Q: Which surface does this 94-residue minibinder cover on its target, a bacterial FlgD/Vpr Ig-like domain-containing protein?

The target sequence is MFKDPENFDFNLLPNSPAIGYGMIGSVGIEENIIANIELYQNYPNPFNPRTNIGFSLEKSGEVKIEIFNRSGRLVREISNNYRSSGKHWIEWNGKDNSNNSLSSGVYYYRVSTPEGFSKIGKAVMIK

The starting binder is SINVLKVVAPGLLVIARDGDRYVIYLNVNALTEKQKLFVQLKTIIKFDAVDQVGIVQAGRNRYIEVIFLKEATYDEVERIAYEILEIYEYFKNQ

Backbone model:
């Protein structure tokens, strides 16, 4: 009888979360989950009004950064040209698409390529 | 590695532990790309305990992956899981 709090208690007991672990398998969540774009915490954070958004690409390609406010509205799109694989940092000056200064608050950002999206992260502006 | 802690909604939502973080996986096969984005945004905006939200694929399934801050507690994560189901249903019906 396995009683290890990690995986064994979940895998073999009919009424345990291990049935849910098999349900995870039927939902398709496995150890080989693949993500194409690694997103780093913006730096500095908090920021005023400039910060750098960092990411790592597995494959070269065109890159876009989207920034949303707390209402979920896109406030800034930073379109960029072709980027090689590897680590990159792109500056955001704290302005929207109309080049107007944005207010203090939490902003949400993601990086996209033709092949996929990064996670959405948080950036905190404190003026 | 990923360690499943609770199946909140079979085939739809689970709470897991990945290293030192709680993680929620939400199956979003039934959502459009726009609906997926709105669920992600609503989730990270509404819950301070959420650190990052992404999309992952495993086999034929797409999941929203909700990554919690290290200091988030299981009880908080479990409460948020049920609220995420409400967010999912809201946007699925839009």
């Amino acid at each position: 009888m396995f009683k290890d709090p990690e995986n064994f208690d979940f895998n073999l007991l009919p009424n345990s979360p291990a049935i849910g672990y098999g349900m995870i398998g039927s939902v398709g969540i496995e150890e080989n989950i693949i993500a194409n774009i690694e997103l780093y915490q913006n730096y500095p954070n908090p920021f005023n009004p400039r910060t750098n958004i960092g990411f790592s690409l597995e494959k070269s390609g065109e890159v876009k950064i989207e920034i949303f406010n707390r209402s979920g509205r896109l406030v800034r799109e930073i379109s960029n040209n072709y980027r090689s694989s590897g680590k990159h940092w792109i500056e955001w000056n704290g302005k929207d698409n109309s080049n107007n200064s944005l207010s203090s608050g939490v902003y949400y950002y993601r990086v996209s390529t033709p092949e996929g999206f990064s996670k959405i992260g948080k950036a905190v502006m404190i003026k | 590695s990923i360690n499943v802690l609770k199946v909140v909604a079979p085939g739809l939502l689970v709470i897991a532990r990945d290293g030192d973080r709680y993680v929620i996986y939400l199956n979003v096969n039934a959502l459009t790309e726009k609906q997926k984005l709105f669920v992600q945004l609503k989730t990270i905006i509404k819950f301070d305990a959420v650190d990052q939200v992404g999309i992952v694929q495993a086999g034929r399934n797409r999941y929203i992956e909700v990554i919690f801050l290290k200091e988030a507690t299981y009880d908080e994560v479990e409460r948020i899981a049920y609220e995420i189901l409400e967010i999912y249903e809201y946007f699925k019906n839009q």

A: Mainly the strands near the target's C-terminus. The binder's first helix lays L37, Q40, L41, I44 and I45 across a patch including target F68, R70, Y108, R110 and I120. Binder V53 pairs backbone to backbone with target I120, while the backbones of binder D48 and V50 hydrogen-bond to target K122. The binder's sheet also covers target I24, I29 and I33. All structures and all verdicts on binding here are computed, not measured.

Q: Should the variant with I45->V and D51->N be considered a downgrade from the start?

A: Yes, a large predicted downgrade. Binder I45 rests against target R70 and Y108, while D51, in the fourth strand, only grazes target I120 and K122. Shorter valine may underfill its site, but the variant cannot be placed reliably, and neither substitution can be blamed alone.

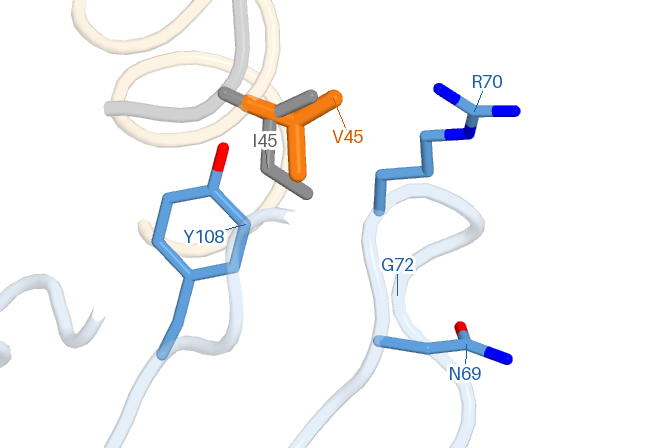
I45->V laid onto the earlier pose near target R70 and Y108, with the old side chain gray, the new one orange and target residues blue. In every panel, a dashed line is a polar contact in that particular model; the discussion ignores those that don't recur across predictions.

Q: What is the binding consequence of Q52->D?

A: Greatly reduced predicted binding. This fourth-strand position keeps its contact with target K119 and adds a salt bridge to it. However, the binder shifts, and its I44, D48 and V50 lose their hold on target K122. The charge pair apparently cannot repay that loss.

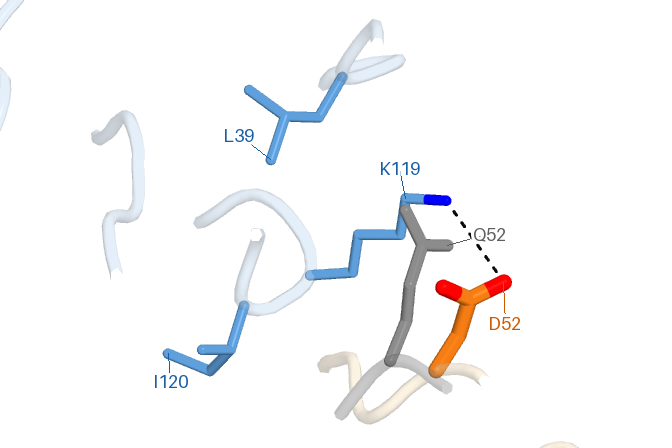
Q52->D with target L39, K119 and I120.

Q: Tell me plainly whether N61->R helps or harms binding.

A: It helps, in the prediction, and becomes the running best. Binder N61, in the fifth strand, has no stable partner, and arginine only brushes target N11. The pose moves and binder A58 leaves target I29, so the contacts do not explain the gain.

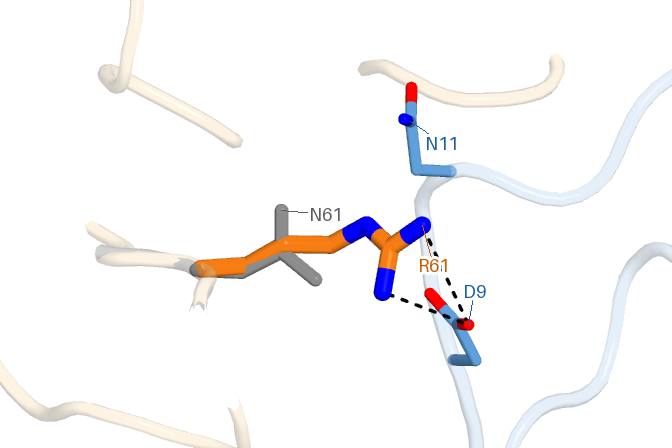
N61->R near target D9 and N11, with the old binder laid onto the new pose.

Q: Is I2->N with I45->M a downgrade from the running best?

A: Yes, a steep one as modelled. Binder position 2, in a loop, trades target P5 for a faint touch on S26. The methionine keeps target Y108 but leaves R70 for I120, G121 and K122. Binder D48 loses its bond to target K122, and binder Y25 leaves target I24. The longer, flexible side chain may reseat the helix, though the substitutions' effects cannot be separated.

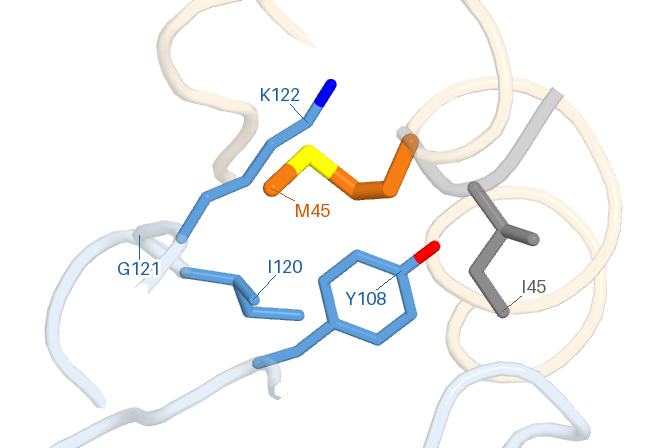
I45->M near target Y108, I120 and K122, with the old binder laid onto the new pose.

Q: Summarise what S1->P with L41->A does to binding.

A: Predicted binding falls sharply, with no dependable pose. Binder S1 scarcely reaches target P5, whereas L41 lies against target F68 and I120. Alanine would strip away much of that hydrophobic contact, which makes it the likelier cause, though not an isolated one.

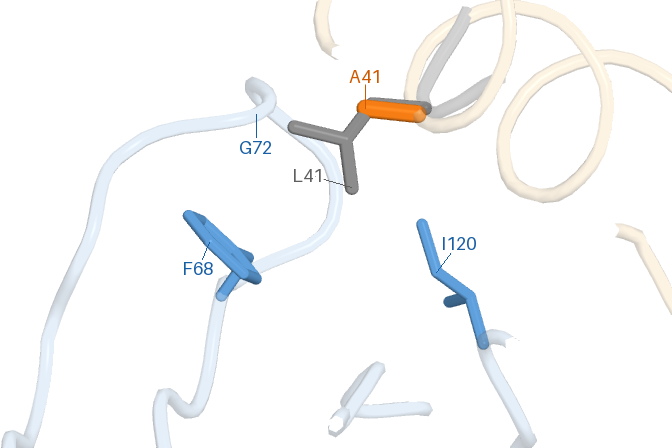
L41->A laid onto the earlier pose beside target F68, G72 and I120.

Q: Does I44->F help or harm?

A: It harms predicted binding badly. The isoleucine touches target Y108, I120 and K122, and phenylalanine retains only Y108 and I120. Binder D48 and V50 also lose their backbone bonds to target K122, suggesting that the ring is too bulky to let the neighbouring loop settle.

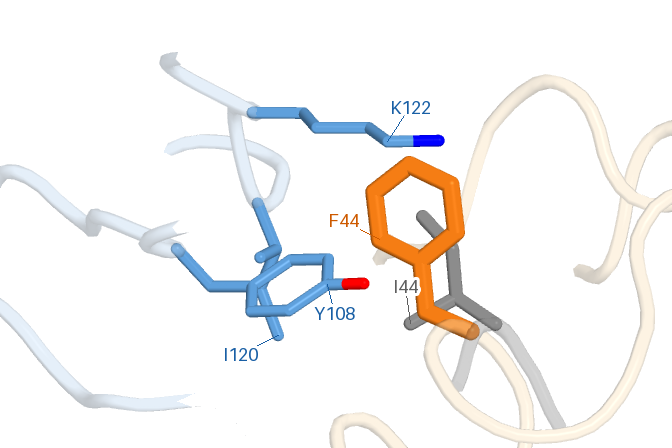
I44->F with target Y108, I120 and K122.

Q: Would I2->F count as a downgrade?

A: Yes, a large one by prediction. Binder I2 leans on target P5 in the running best, but phenylalanine finds no lasting partner, and binder Y25 slips off target I24. Extra hydrophobic surface seems of little use where its shape is not accommodated.

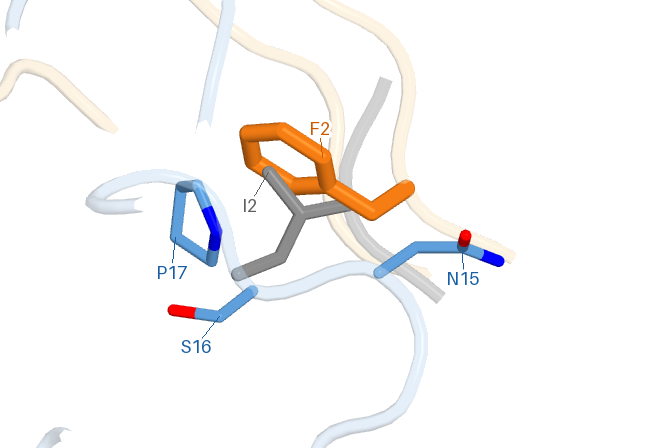
I2->F near target N15, S16 and P17, with the old binder laid onto the new pose.

Q: What follows for binding from F38->D together with R61->N?

A: Enhanced predicted binding, and a new running best. The restored N61 hydrogen-bonds to target D9, binder L41 gains target G72, and binder Y25 leaves target I24. Position 38, on the first helix, makes no steady contact as either residue. Still, F38->D is now the only difference from the start, so it appears beneficial, perhaps by indirectly changing how the helix sits.

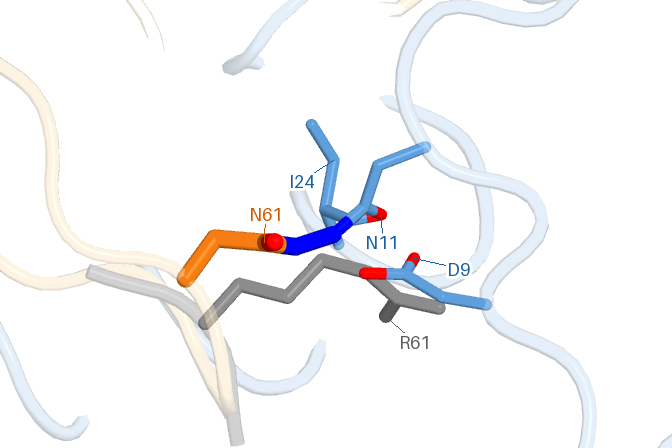
R61->N with target D9, N11 and I24.

Q: Is N61->S a help or a harm?

A: Neither, really: predicted binding is about the same, and N61 stays. Serine keeps the hydrogen bond to target D9 and adds another to target N11. Either small polar side chain seems adequate here.

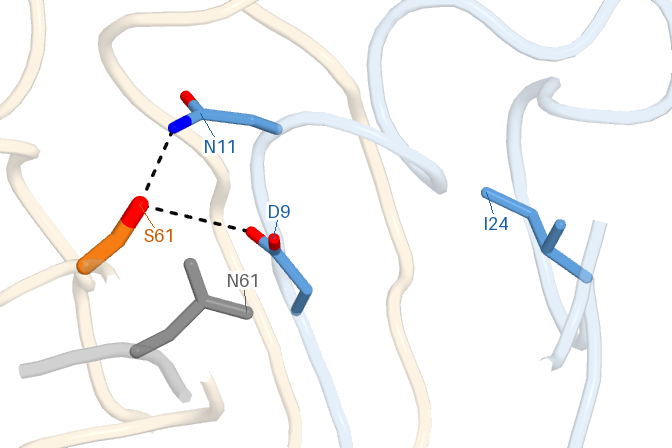
N61->S with target D9, N11 and I24.

Q: Should P10->K with E65->Q be considered a step down?

A: No, essentially a lateral move in the prediction, and neither is kept. Binder loop position 10 has no stable contact either way. Position 65, in the fifth strand, skims target K119 and, as glutamine, target E31 too. Such marginal involvement may explain why the charge changes are tolerated.

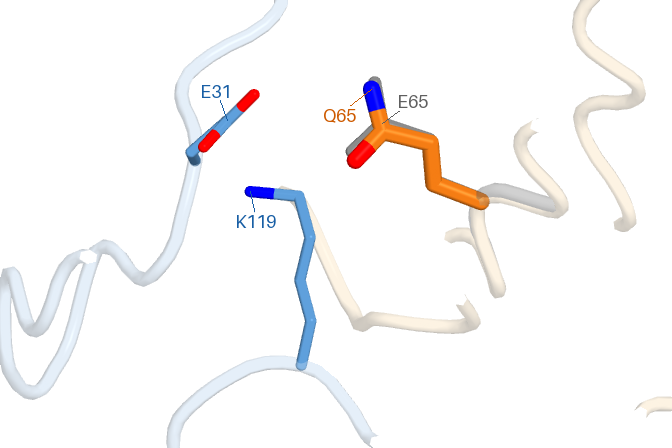
E65->Q near target E31 and K119, with the old binder laid onto the new pose.

Q: How does binding respond to I45->F?

A: It is predicted to drop greatly. Phenylalanine meets target R70 and Y108 as isoleucine does, but binder I44 comes away from target G121 and K122, and binder V50 loses its bond to that lysine. The ring seems to fit only at its neighbours' expense.

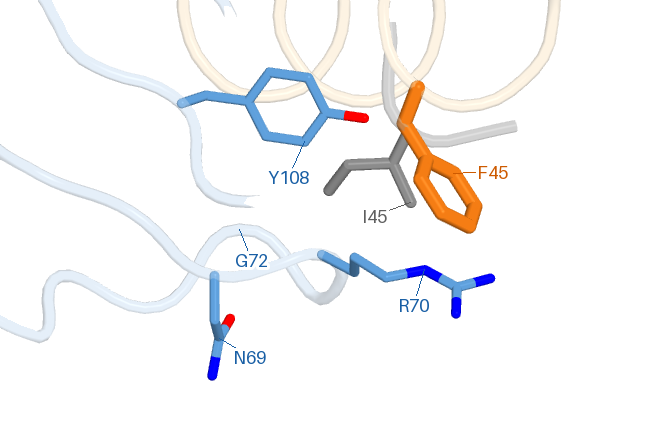
I45->F with target N69, R70, G72 and Y108.

Q: Plainly, does Q52->D with Y63->F help or harm?

A: It harms predicted binding. The salt bridge to target K119 appears again, and fifth-strand position 63 exchanges a slight touch on target N11 for packing against M23. Meanwhile binder Q40, I44 and V50 lose target I120, G121 and K122, respectively. This resembles the disturbance with Q52->D alone, although the share due to Y63->F is unknown.

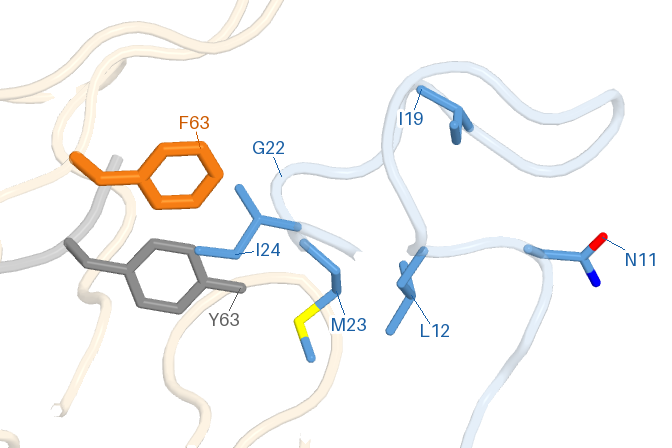
Y63->F with target N11, M23 and I24 among the surrounding residues.

Q: Is L37->I a downgrade from the running best?

A: Yes, a predicted downgrade. Both side chains contact target R110, but with isoleucine, binder Q40 loses target I120 and binder L41 loses target G72. Branching closer to the backbone may alter how the helix lies, even at equal size.

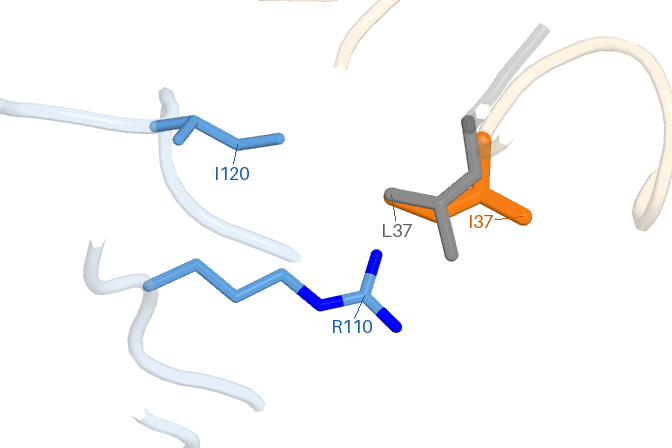
L37->I with target R110 and I120.

Q: Summarise the consequence of V53->Y with Y63->M.

A: Much weaker predicted binding, and no trustworthy placement. In the running best, binder V53 pairs with the backbone of target I120, while binder Y63 hardly touches target N11. A large tyrosine might disrupt the strand pairing, but the methionine could contribute too.

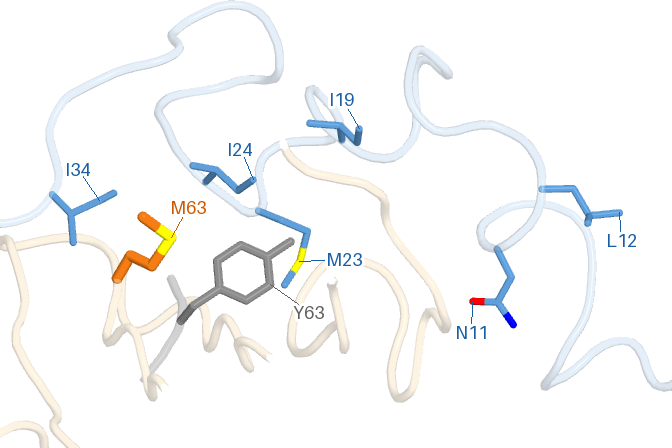
Y63->M with target N11, M23, I24 and I34 among the surrounding residues.

Q: Does Q57->R help binding or harm it?

A: Neither, as modelled, so Q57 stays. The backbone of this fourth-strand glutamine bonds to target N32. Arginine lies against target N32 and E30, making a backbone bond and a salt bridge with E30. Exposed charge pairs often yield little because water competes for them, which may apply here.

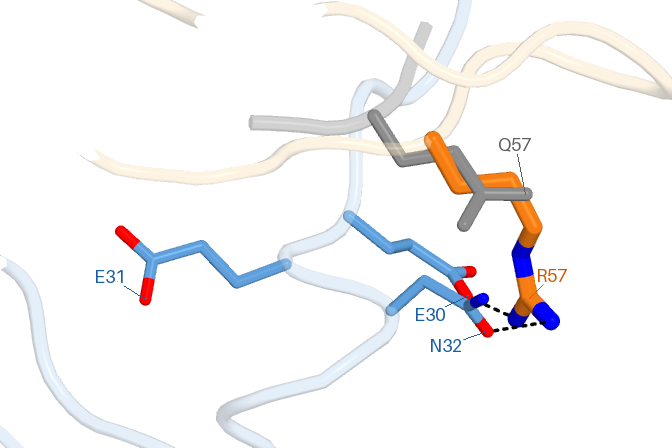
Q57->R with target E30, E31 and N32.

Q: Should I45->L be considered a downgrade?

A: Yes, a severe one in the prediction. Leucine preserves the contacts with target R70 and Y108, yet the binder moves and its I44 loses target G121. That modest change hardly explains so large a fall, but the site appears sensitive to isoleucine's exact shape.

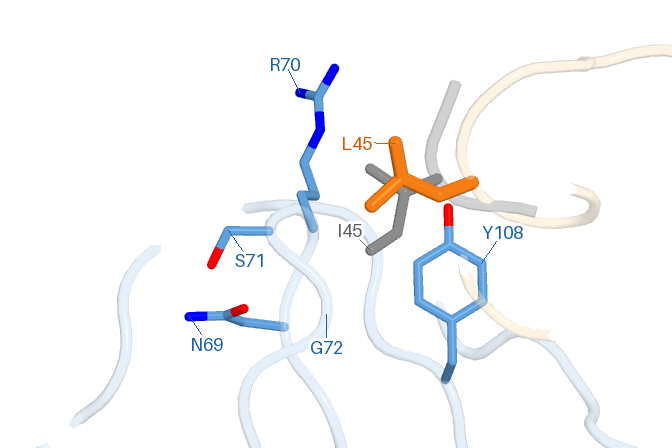
I45->L with target R70, Y108 and nearby residues.

Q: What is the binding consequence of L41->I with I44->V?

A: Strongly reduced predicted binding, with no reliable pose. The original helix residues together cover target F68, G72, Y108 and I120 through K122. Rebranching one and shortening the other probably spoils a close fit, though their separate effects are unknown.

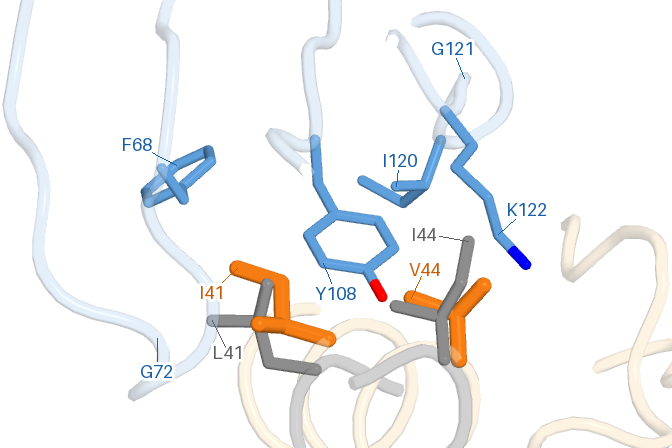
L41->I and I44->V with target F68, G72, Y108, I120, G121 and K122.

Q: Tell me plainly whether K70->P helps or harms.

A: It helps predicted binding greatly and is carried forward. Neither residue at this binder loop position has a steady target contact, but the pose changes. Binder Y25 gains target I33, binder Q40 hydrogen-bonds to target S118, and binder Q52 bonds to the backbone of target L39. In exchange, binder Q52 and I67 leave target K119, and binder L41 leaves target G72. Proline restricts the backbone, so it may act by reshaping or stiffening the loop.

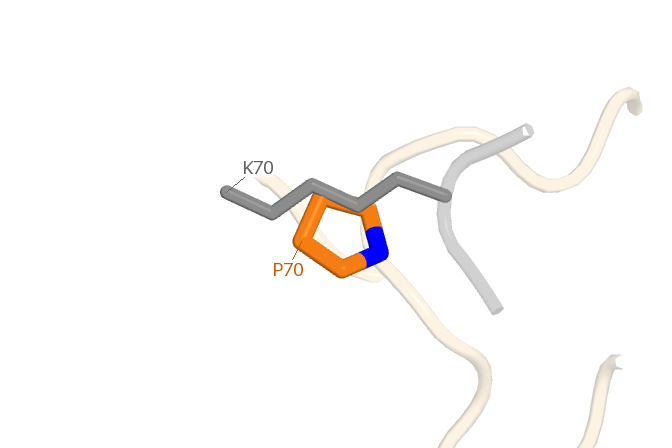
K70->P, with no target residue close enough to be drawn.

Q: Which design is best overall?

A: The one carrying F38->D and K70->P, which has a confidently modelled interface and is predicted to bind far better than the start.

Its sequence is SINVLKVVAPGLLVIARDGDRYVIYLNVNALTEKQKLDVQLKTIIKFDAVDQVGIVQAGRNRYIEVIFLPEATYDEVERIAYEILEIYEYFKNQ

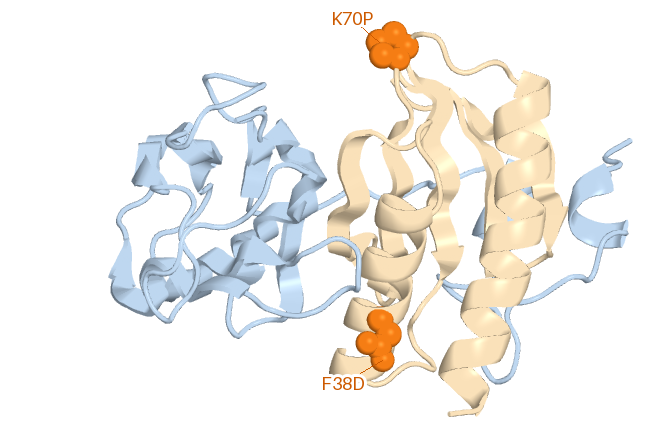
The whole final complex, with the target pale blue, the binder pale orange and the side chains changed by F38->D and K70->P as orange spheres.

Q: What does this target want from a binder?

A: The predictions favor a closely fitted aliphatic helix face: L37 against target R110, L41 against target F68 and I120, I44 against target Y108 and I120 through K122, and I45 against target R70 and Y108. Every variant altering these positions fares worse, even a lone exchange between leucine and isoleucine.

They also favor backbone hydrogen bonding beside that helix. In the best design, binder F47, D48 and V50 hold target K122, while binder V53, I55 and Q57 pair with target I120, S118 and I34, respectively. Glutamines at binder positions 40 and 52 add polar bonds, and binder V14, Y25, V56, A58 and Y63 cover the hydrophobic surface around target I24 and I33.

The changes to avoid, by these predictions, are aromatic rings at binder positions 2, 44 and 45, aspartate at 52, and any new contact that costs the grip on target K122. Binder positions 10, 57, 61 and 65 tolerate the polar alternatives tried. The retained gains, aspartate at 38 and proline at 70, lie outside the direct contacts, so the predictions favor preserving the contact face while exploring positions that may influence how it sits.